# Changes to an antibody Fv against a Nocardia nuclear transport factor 2 family protein

Target, a nuclear transport factor 2 family protein from Nocardia: MRTISPVLTAWRTGGTDALAATVADSVVFSSPVTDYRGREAALHILATIGEVIEDPTLIEQQKSETTTFSRFVASLGGEELHGILHEERDPTGRLVHITLFLRPFAVLRTAIAAMRTRLERSLPPARPE

Starting Fv, with heavy chain (HC) and light chain (LC) each numbered sequentially: VH: QVQLQESGPGLVKPSETLSLTCTVSGFKISDHALHWVRQAPGKGLEWLGVIFGRGTTYYNTPFTSRLTISVDTSKNQFSLKLSSVTAADTAVYYCAREKRDAFLHWGQGTLVTVSS VL: EIVLTQSPDFQSVTPKEKVTITCRASQSVDIFLHWYQQKPDQSPKLLIKHISTLESGIPSRFSGSGSGTDFTLTINSLEAEDAATYYCQQALGLLRTFGQGTKLEIK

Predicted structure:
């Protein structure tokens, strides 16, 4: 298969500009932990995942006109991680829902911890009132 | 500093098994996708296969029945075994580390000759 | 299998000339096309990744372009040290393939 998912492409290249151009303002990212609603939140979490995992590689893909399922393998903290990305598009072709499934559970726990650490470090400064 | 180095016998008899080891320093072997590539004398590069993490492997189609790639995380090494070799398997064998899809770091290569 | 075909196989070149090497894929590889340089008796060296992104430490006289199935490596103002064999590689998914190589020699 020659076509790859916008999310996997962002992770593989290390850049989110092309992904940002494809997501809808109302996009939802459903992580293994919780939902992130809206463009800014979804892109921030997806970019952070790309910093945590190494060498995500497409294994196989199934497509319809509005959905893509991409199975991939990656490395995390010395462990092998397997995932599926489900990407849904609206009639204009923009991503409206992205769901990430990960296994095995032991590695998912490591991923959650690594994500928590990075997200705590990347919190924006408080606005002055 | 990232370094990869191939080692193993330089001469293998036909029908036997070619066995090579790549020793890695500067990163943990389980953190990255690691590849084997070979080059017959005077010929181009041929991708053989990849190993992820603790042992998921994928091989180039012509080699699926003869090739085994494995990892020893305690020694920070990964290995190649190619069974039933012929003169066509004479080549320089490289190990390589993937980063952002590309093979950023390569070993120096080791020539393996298949001869009686 | 995705086949990459390079052109030319061999080129004898004069220093300071502009050199163009092409790579054609049998099907689209999206942006996942990389270029390597291999000097005699050395390991391949990554030059360019994802069509046009120059790897750190690679001279700016090297550039890449193209899309989908047709790709070009360009060397502006060739230097003697650029005598080498150049390979394109596709990395669309798990299975990787290389072009057959293009050998450049200095006249």
């Amino acid at each position: 298969m020659r076509t790859i998912s916008p999310v996997l492409t962002a992770w593989r290249t290390g850049g989110t500009d092309a992904l940002a151009a494809t997501v809808a303002d109302s996009v939802v990212f459903s992580s293994p932990v919780t939902d992130y609603r809206g463009r800014e939140a979804a892109l921030h979490i997806l970019a952070t995942i790309g910093e945590v995992i190494e060498d995500p590689t497409l294994i196989e893909q199934q497509k319809s006109e509005t959905t893509t399922f991409s199975r991939f393998v990656a490395s995390l903290g010395g462990e092998e991680l397997h995932g599926i990305l489900h990407e849904e598009r609206d009639p204009t072709g923009r991503l409206v829902h992205i769901t990430l499934f990960l296994r095995p559970f032991a590695v998912l726990r490591t991923a959650i911890a690594a994500m928590r650490t990075r997200l705590e470090r990347s919190l924006p400064p408080a606005r002055p009132e | 500093q990232v370094q990869l180095q191939e080692s193993g016998p330089g001469l293998v008899k036909p029908s036997e098994t070619l066995s090579l080891t790549c020793t890695v320093s500067g990163f943990k072997i389980s953190d990255h996708a690691l590849h084997w590539v070979r080059q017959a004398p005077g010929k181009g590069l041929e991708w053989l296969g990849v190993i992820f993490g603790r042992g998921t492997t994928y091989y180039n189609t012509p080699f699926t029945s003869r090739l085994t790639i494995s990892v020893d995380t305690s020694k920070n090494q990964f290995s190649l075994k190619l069974s039933s070799v012929t003169a066509a398997d004479t080549a320089v064998y490289y190990c390589a580390r993937e980063k952002r899809d590309a093979f950023l770091h390569w070993g120096q290569g080791t020539l393996v000759t298949v001869s009686s | 299998e995705i086949v990459l075909t390079q052109s030319p196989d061999f080129q004898s070149v004069t220093p300071k000339e502009k050199v163009t090497i092409t790579c054609r894929a049998s099907q689209s590889v999206d942006i996942f096309l990389h270029w390597y340089q291999q000097k005699p008796d050395q390991s391949p060296k990554l030059l360019i990744k994802h069509i046009s992104t120059l790897e750190s430490g690679i001279p700016s006289r090297f550039s890449g372009s193209g899309s989908g199935t047709d790709f070009t490596l360009t060397i502006n103002s060739l230097e003697a040290e650029d005598a080498a064999t150049y390979y394109c590689q596709q990395a669309l998914g798990l299975l990787r393939t290389f072009g057959q190589g293009t050998k450049l020699e200095i006249k």

Every structure here was modeled and every binding outcome predicted, with nothing measured.

## Candidate 1: HC R100M

As a result of HC R100M, predicted affinity fell sharply. HC Arg100, in CDR-H3, had hydrogen-bonded to the backbone of target Trp11 and rested against Gly14. Methionine lay along target Arg12, Thr13 and Gly14 but could not donate that bond, suggesting that nonpolar contact was a poor substitute.

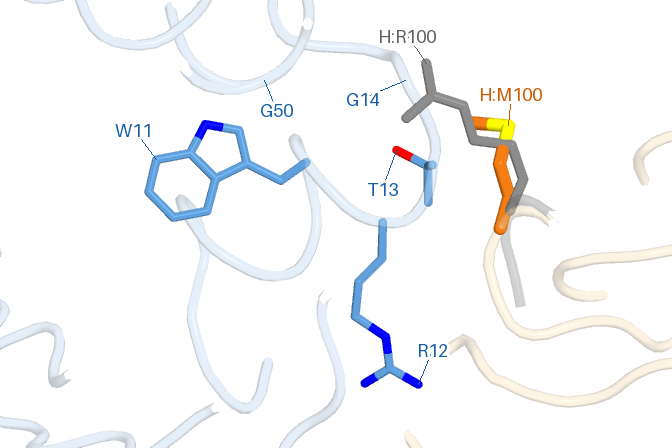
HC R100M near target Trp11 to Gly14, with the old side chain gray, the new one orange and target residues blue. In every panel, a dashed line is a polar contact in that particular model; some don't hold up in repeat predictions, and the text doesn't count them.

## Candidate 2: HC H32Y

Checked in silico, HC H32Y looked like a large downgrade. The CDR-H1 histidine had hydrogen-bonded to target Asp55, which tyrosine only grazed, and HC Thr56 lost its backbone bond to target Glu80. The larger ring may have fitted poorly.

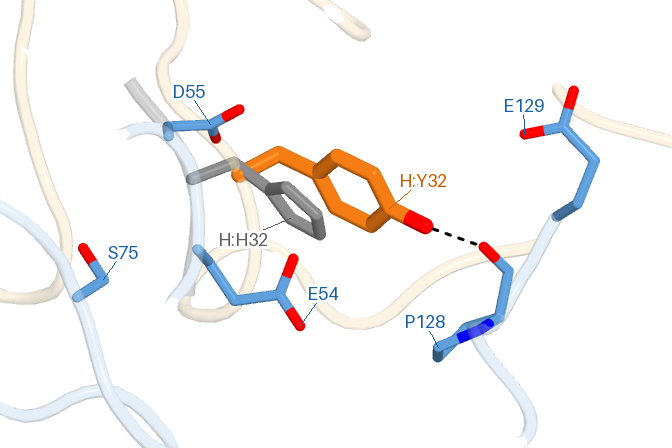
HC H32Y near target Glu54, Asp55 and Ser75.

## Candidate 3: LC F32W

With LC F32W, the binder was predicted to rank far below the running best. LC Phe32, in CDR-L1, had nestled against target Ile4, Thr9 and Arg12. Tryptophan could not be placed reliably, so crowding remained only a guess.

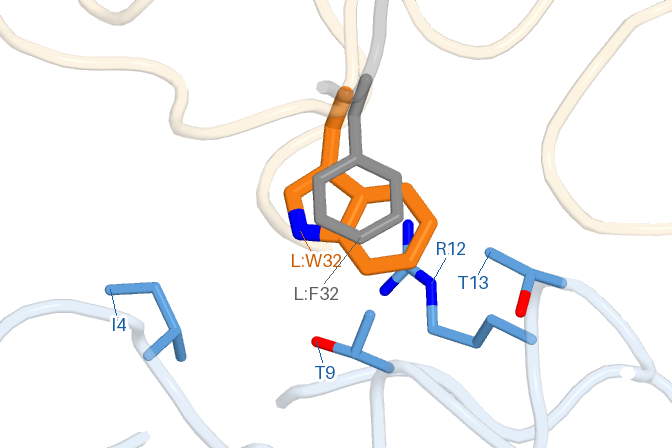
LC F32W near target Ile4, Thr9 and Arg12.

## Candidate 4: LC L94V

Introduced into the running best, LC L94V produced a gain in predicted binding and was carried forward. Valine kept this CDR-L3 position against target Thr57 and Ile59 and added a backbone-to-backbone hydrogen bond with Leu58. The shorter side chain probably let the loop approach that strand. HC Arg54 also gained contact with target Glu80.

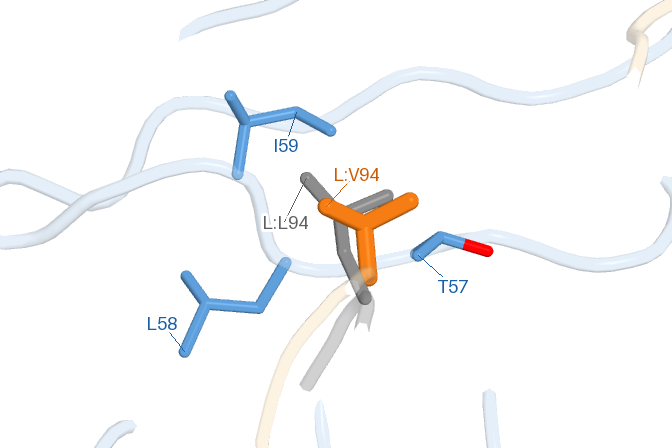
LC L94V near target Thr57, Leu58 and Ile59.

## Candidate 5: LC D30L

As a result of LC D30L, predicted affinity was lost. The CDR-L1 aspartate had touched target Thr3 and hydrogen-bonded to the Ile4 backbone. Leucine only leaned on target Ile4, apparently too little to replace both contacts.

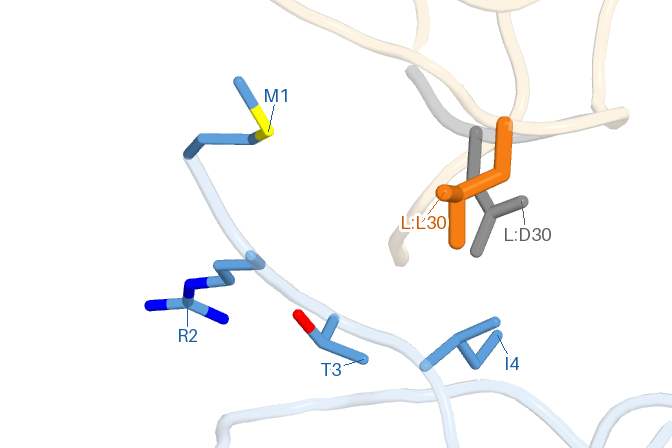
LC D30L near target Thr3 and Ile4.

## Candidate 6: LC L92I

In the model, LC L92I looked like a wash and was not kept. This CDR-L3 position lost contact with target Ile4, which LC Phe32 picked up. Its hydrogen bond to target Arg12, made through the binder's backbone, survived the swap.

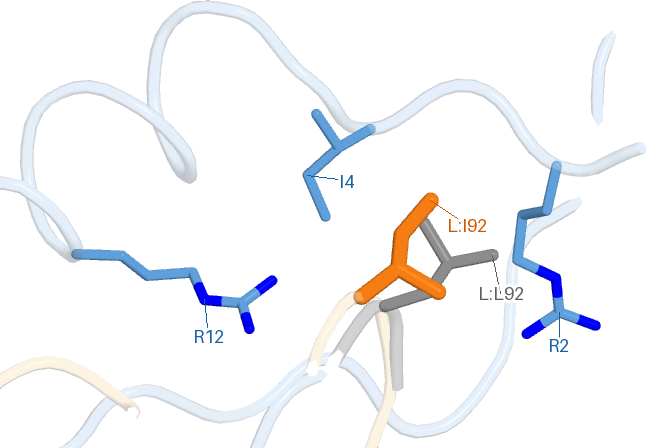
LC L92I near target Ile4 and Arg12.

## Candidate 7: HC T56P and LC H50A

With HC T56P and LC H50A, the binder likely ranked far below the running best. Proline, lacking a hydroxyl and a backbone NH, touched target Val73 and Glu80 but gave up threonine's hydrogen bonding to Glu80. Alanine lost histidine's contact with target Thr13, and CDR-H1 lost bonds to target Gly78 and Asp55. Neither change could be blamed alone.

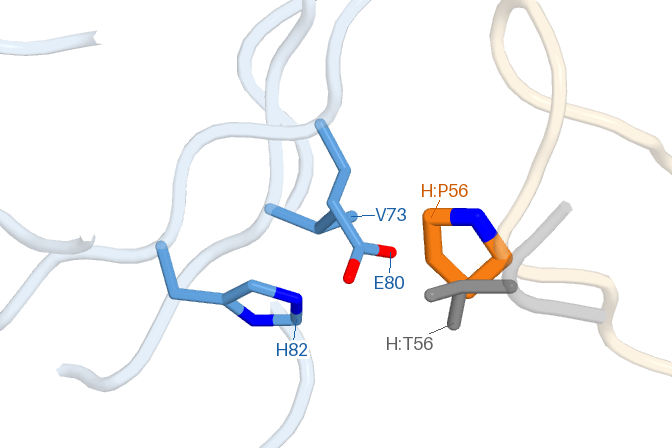
HC T56P near target Val73, Glu80 and His82.

## Candidate 8: HC F52R and LC F32E

Introduced together, HC F52R and LC F32E produced a large loss in predicted binding. HC Phe52 had covered target Thr57, Val73 and Glu80, and LC Phe32 had covered target Thr9 and Arg12. The new arginine hydrogen-bonded to target Asp55 and Thr57, while the glutamate formed a salt bridge with target Arg12. Burying charges means stripping away their water, and these bonds probably did not repay that cost plus the loss of both rings.

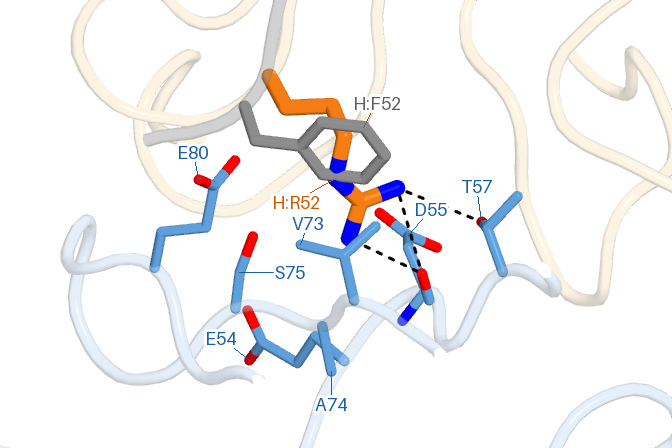
HC F52R near target Asp55, Thr57 and Val73.

## Candidate 9: HC D31N

After HC D31N, predicted affinity was neither gained nor lost, and aspartate stayed. Asparagine preserved the hydrogen bond to the target Gly78 backbone and added one from its own backbone to target Ser75. A backbone bond to target Asp55 shifted from HC Ala33 to HC Arg100, apparently an even trade.

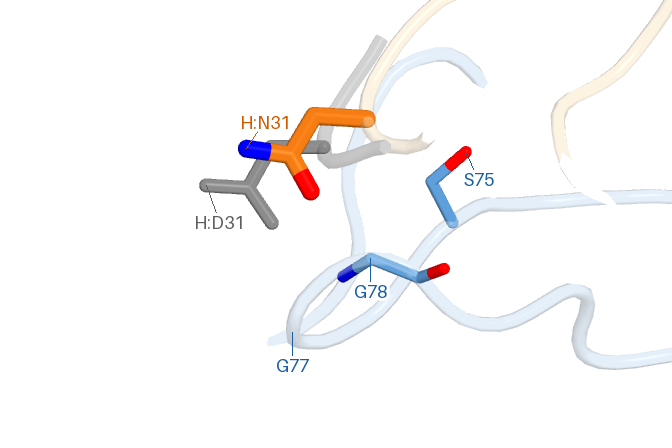
HC D31N near target Ser75, Gly77 and Gly78.

## Candidate 10: LC L92E

Checked computationally, LC L92E looked like a downgrade. Like isoleucine, glutamate kept the backbone bond to target Arg12 and lost contact with Ile4. Here, however, LC Asp30 also lost its hydrogen bond to target Ile4, perhaps unsettled by another negative charge nearby.

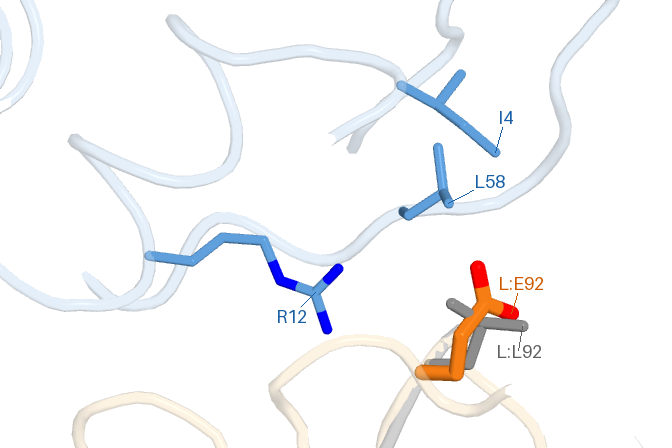
LC L92E near target Ile4, Arg12 and Leu58.

## Candidate 11: HC G55R

With HC G55R, the binder was predicted to rank above the running best and replaced it. This CDR-H2 position kept its backbone bond to target Glu80. Nearby packing shifted, with HC Phe52 reaching target Ala74 and HC Thr56 settling against target Glu80, while HC His32 lost its bond to target Asp55. Positive charge may have suited the acidic surroundings, although no new salt bridge appeared.

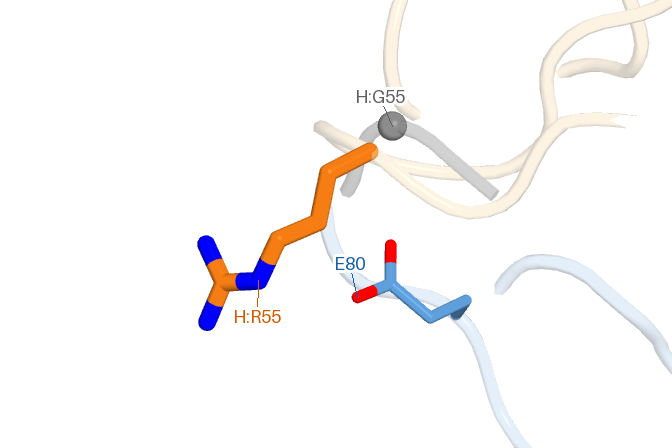
HC G55R near target Glu80.

## Candidate 12: HC F52P and HC R55K

Introduced into the running best, HC F52P and HC R55K produced a loss in computed binding. Proline retained contact with target Val73 but not Thr57 or Ala74. Lysine merely brushed target Glu80, without arginine's backbone bond. Either change could have been responsible.

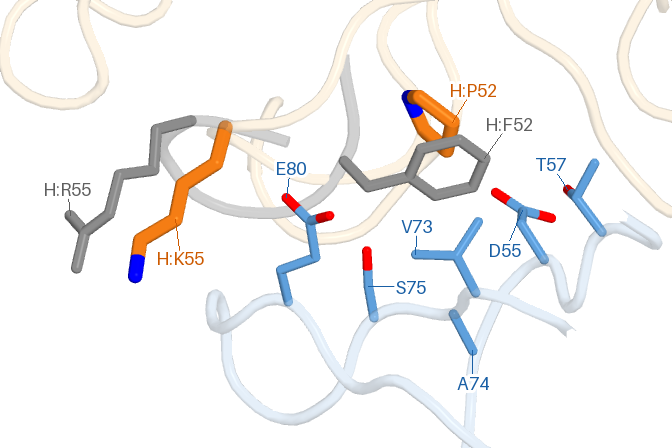
HC F52P and HC R55K near target Thr57, Val73, Ala74 and Glu80.

## Candidate 13: HC D101E

As a result of HC D101E, predicted affinity dropped. This CDR-H3 position kept its salt bridge with target Arg12, but HC His32 and Ala33 lost their contacts with target Glu54 and Asp55, respectively. Accommodating the longer acid may have displaced the neighboring loop.

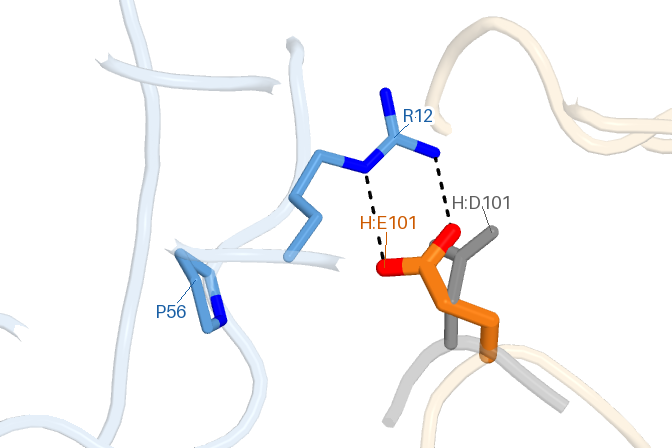
HC D101E near target Arg12 and Pro56.

## Candidate 14: LC D30Y

In silico, LC D30Y looked about even with the running best and was set aside. Tyrosine lost the hydrogen bond to target Ile4 but lay against both Thr3 and Ile4. That broader contact may have compensated where leucine's had not.

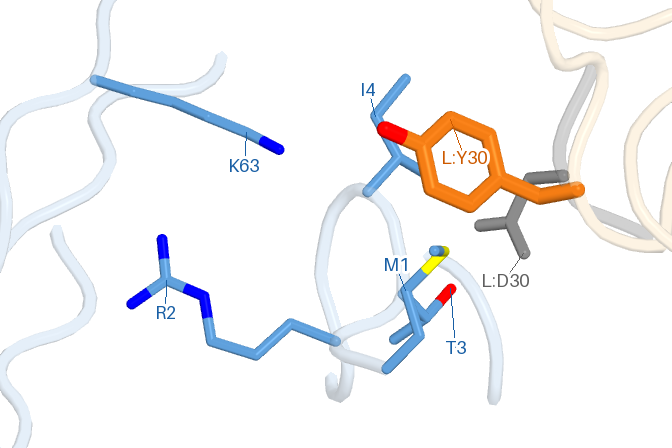
LC D30Y near target Met1 to Ile4.

## Candidate 15: HC S30G and HC R54K

With HC S30G and HC R54K, the binder ranked above the running best in the predictions, and both were kept. Glycine gave up serine's packing against target Gly78, only skimming that region. Lysine reproduced arginine's salt bridge with target Glu79 and backbone bond to Glu80. The contacts did not explain the gain, and neither change was tested alone.

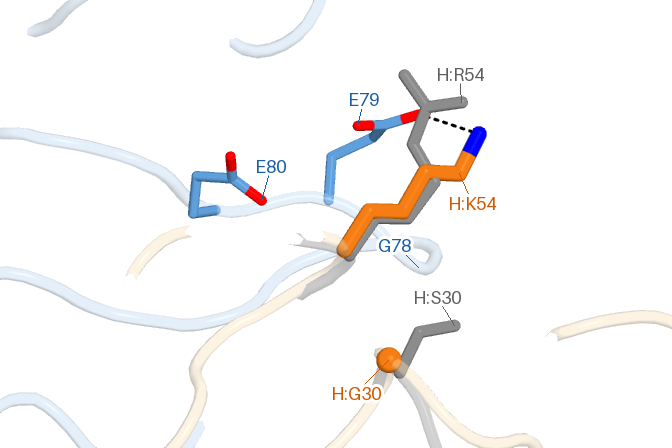
HC S30G and HC R54K near target Gly78, Glu79 and Glu80.

## Candidate 16: LC L92M

Introduced into the running best, LC L92M produced no net change in predicted binding, so leucine stayed. Methionine kept the backbone bond to target Arg12 and lost contact with Ile4, as isoleucine had, suggesting that this packing mattered little.

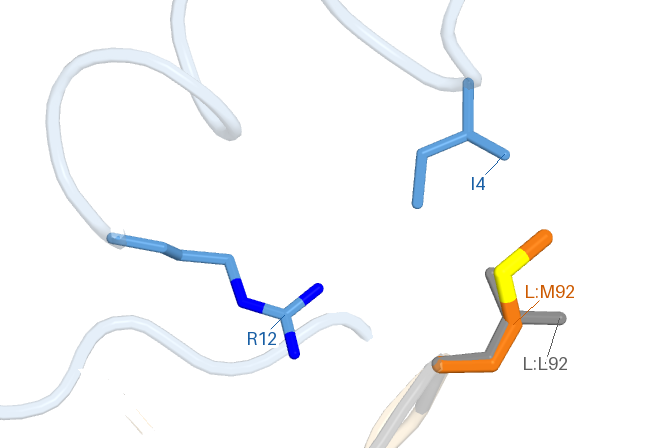
LC L92M near target Ile4 and Arg12.

## Candidate 17: HC D31T and HC R100S

As a result of HC D31T and HC R100S, predicted affinity declined. Threonine touched target Gly77 instead of bonding to the Gly78 backbone, and serine lost arginine's hold on target Trp11 and Gly14. Each removed a hydrogen bond to the target's backbone, so both may have contributed.

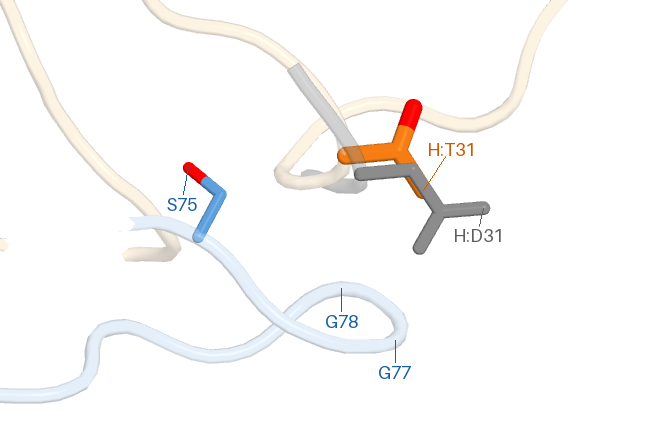
HC D31T near target Ser75, Gly77 and Gly78.

## The overall best design

Candidate 15 was the overall best, combining HC S30G, R54K and G55R with LC L94V. It was predicted to bind far better than the start, with a confidently modeled interface.

Final sequence: VH: QVQLQESGPGLVKPSETLSLTCTVSGFKIGDHALHWVRQAPGKGLEWLGVIFGKRTTYYNTPFTSRLTISVDTSKNQFSLKLSSVTAADTAVYYCAREKRDAFLHWGQGTLVTVSS VL: EIVLTQSPDFQSVTPKEKVTITCRASQSVDIFLHWYQQKPDQSPKLLIKHISTLESGIPSRFSGSGSGTDFTLTINSLEAEDAATYYCQQALGVLRTFGQGTKLEIK

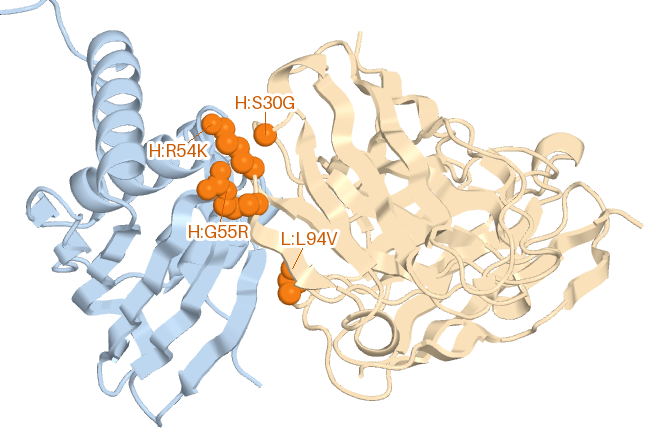
The final complex, with the target pale blue, the binder pale orange and side chains that differ from the start as orange spheres.

## What this target wanted from a binder

Around the target's Thr9 to Thr13 helix, the predictions favored a short acid at HC 101 to pair with target Arg12, phenylalanine at LC 32 to lie against it, and arginine at HC 100 to reach the target Trp11 backbone. LC 92 bonded through its backbone and tolerated the nonpolar side chains tried.

Along the target's strands, they favored compact valine at LC 94 and designs retaining aromatic HC Phe52. Near target Glu79 and Glu80, the preferred design carried positive HC Lys54 and Arg55 alongside hydrogen-bonding HC Thr56. HC 31 accepted aspartate or asparagine, and LC 30 aspartate or tyrosine.

The predictions disfavored larger rings at HC 32 and LC 32, a longer acid at HC 101, methionine at HC 100, leucine at LC 30 and glutamate at LC 92. Paired changes that put proline into CDR-H2 or traded aromatic packing for charges also fared poorly, even when new polar bonds appeared.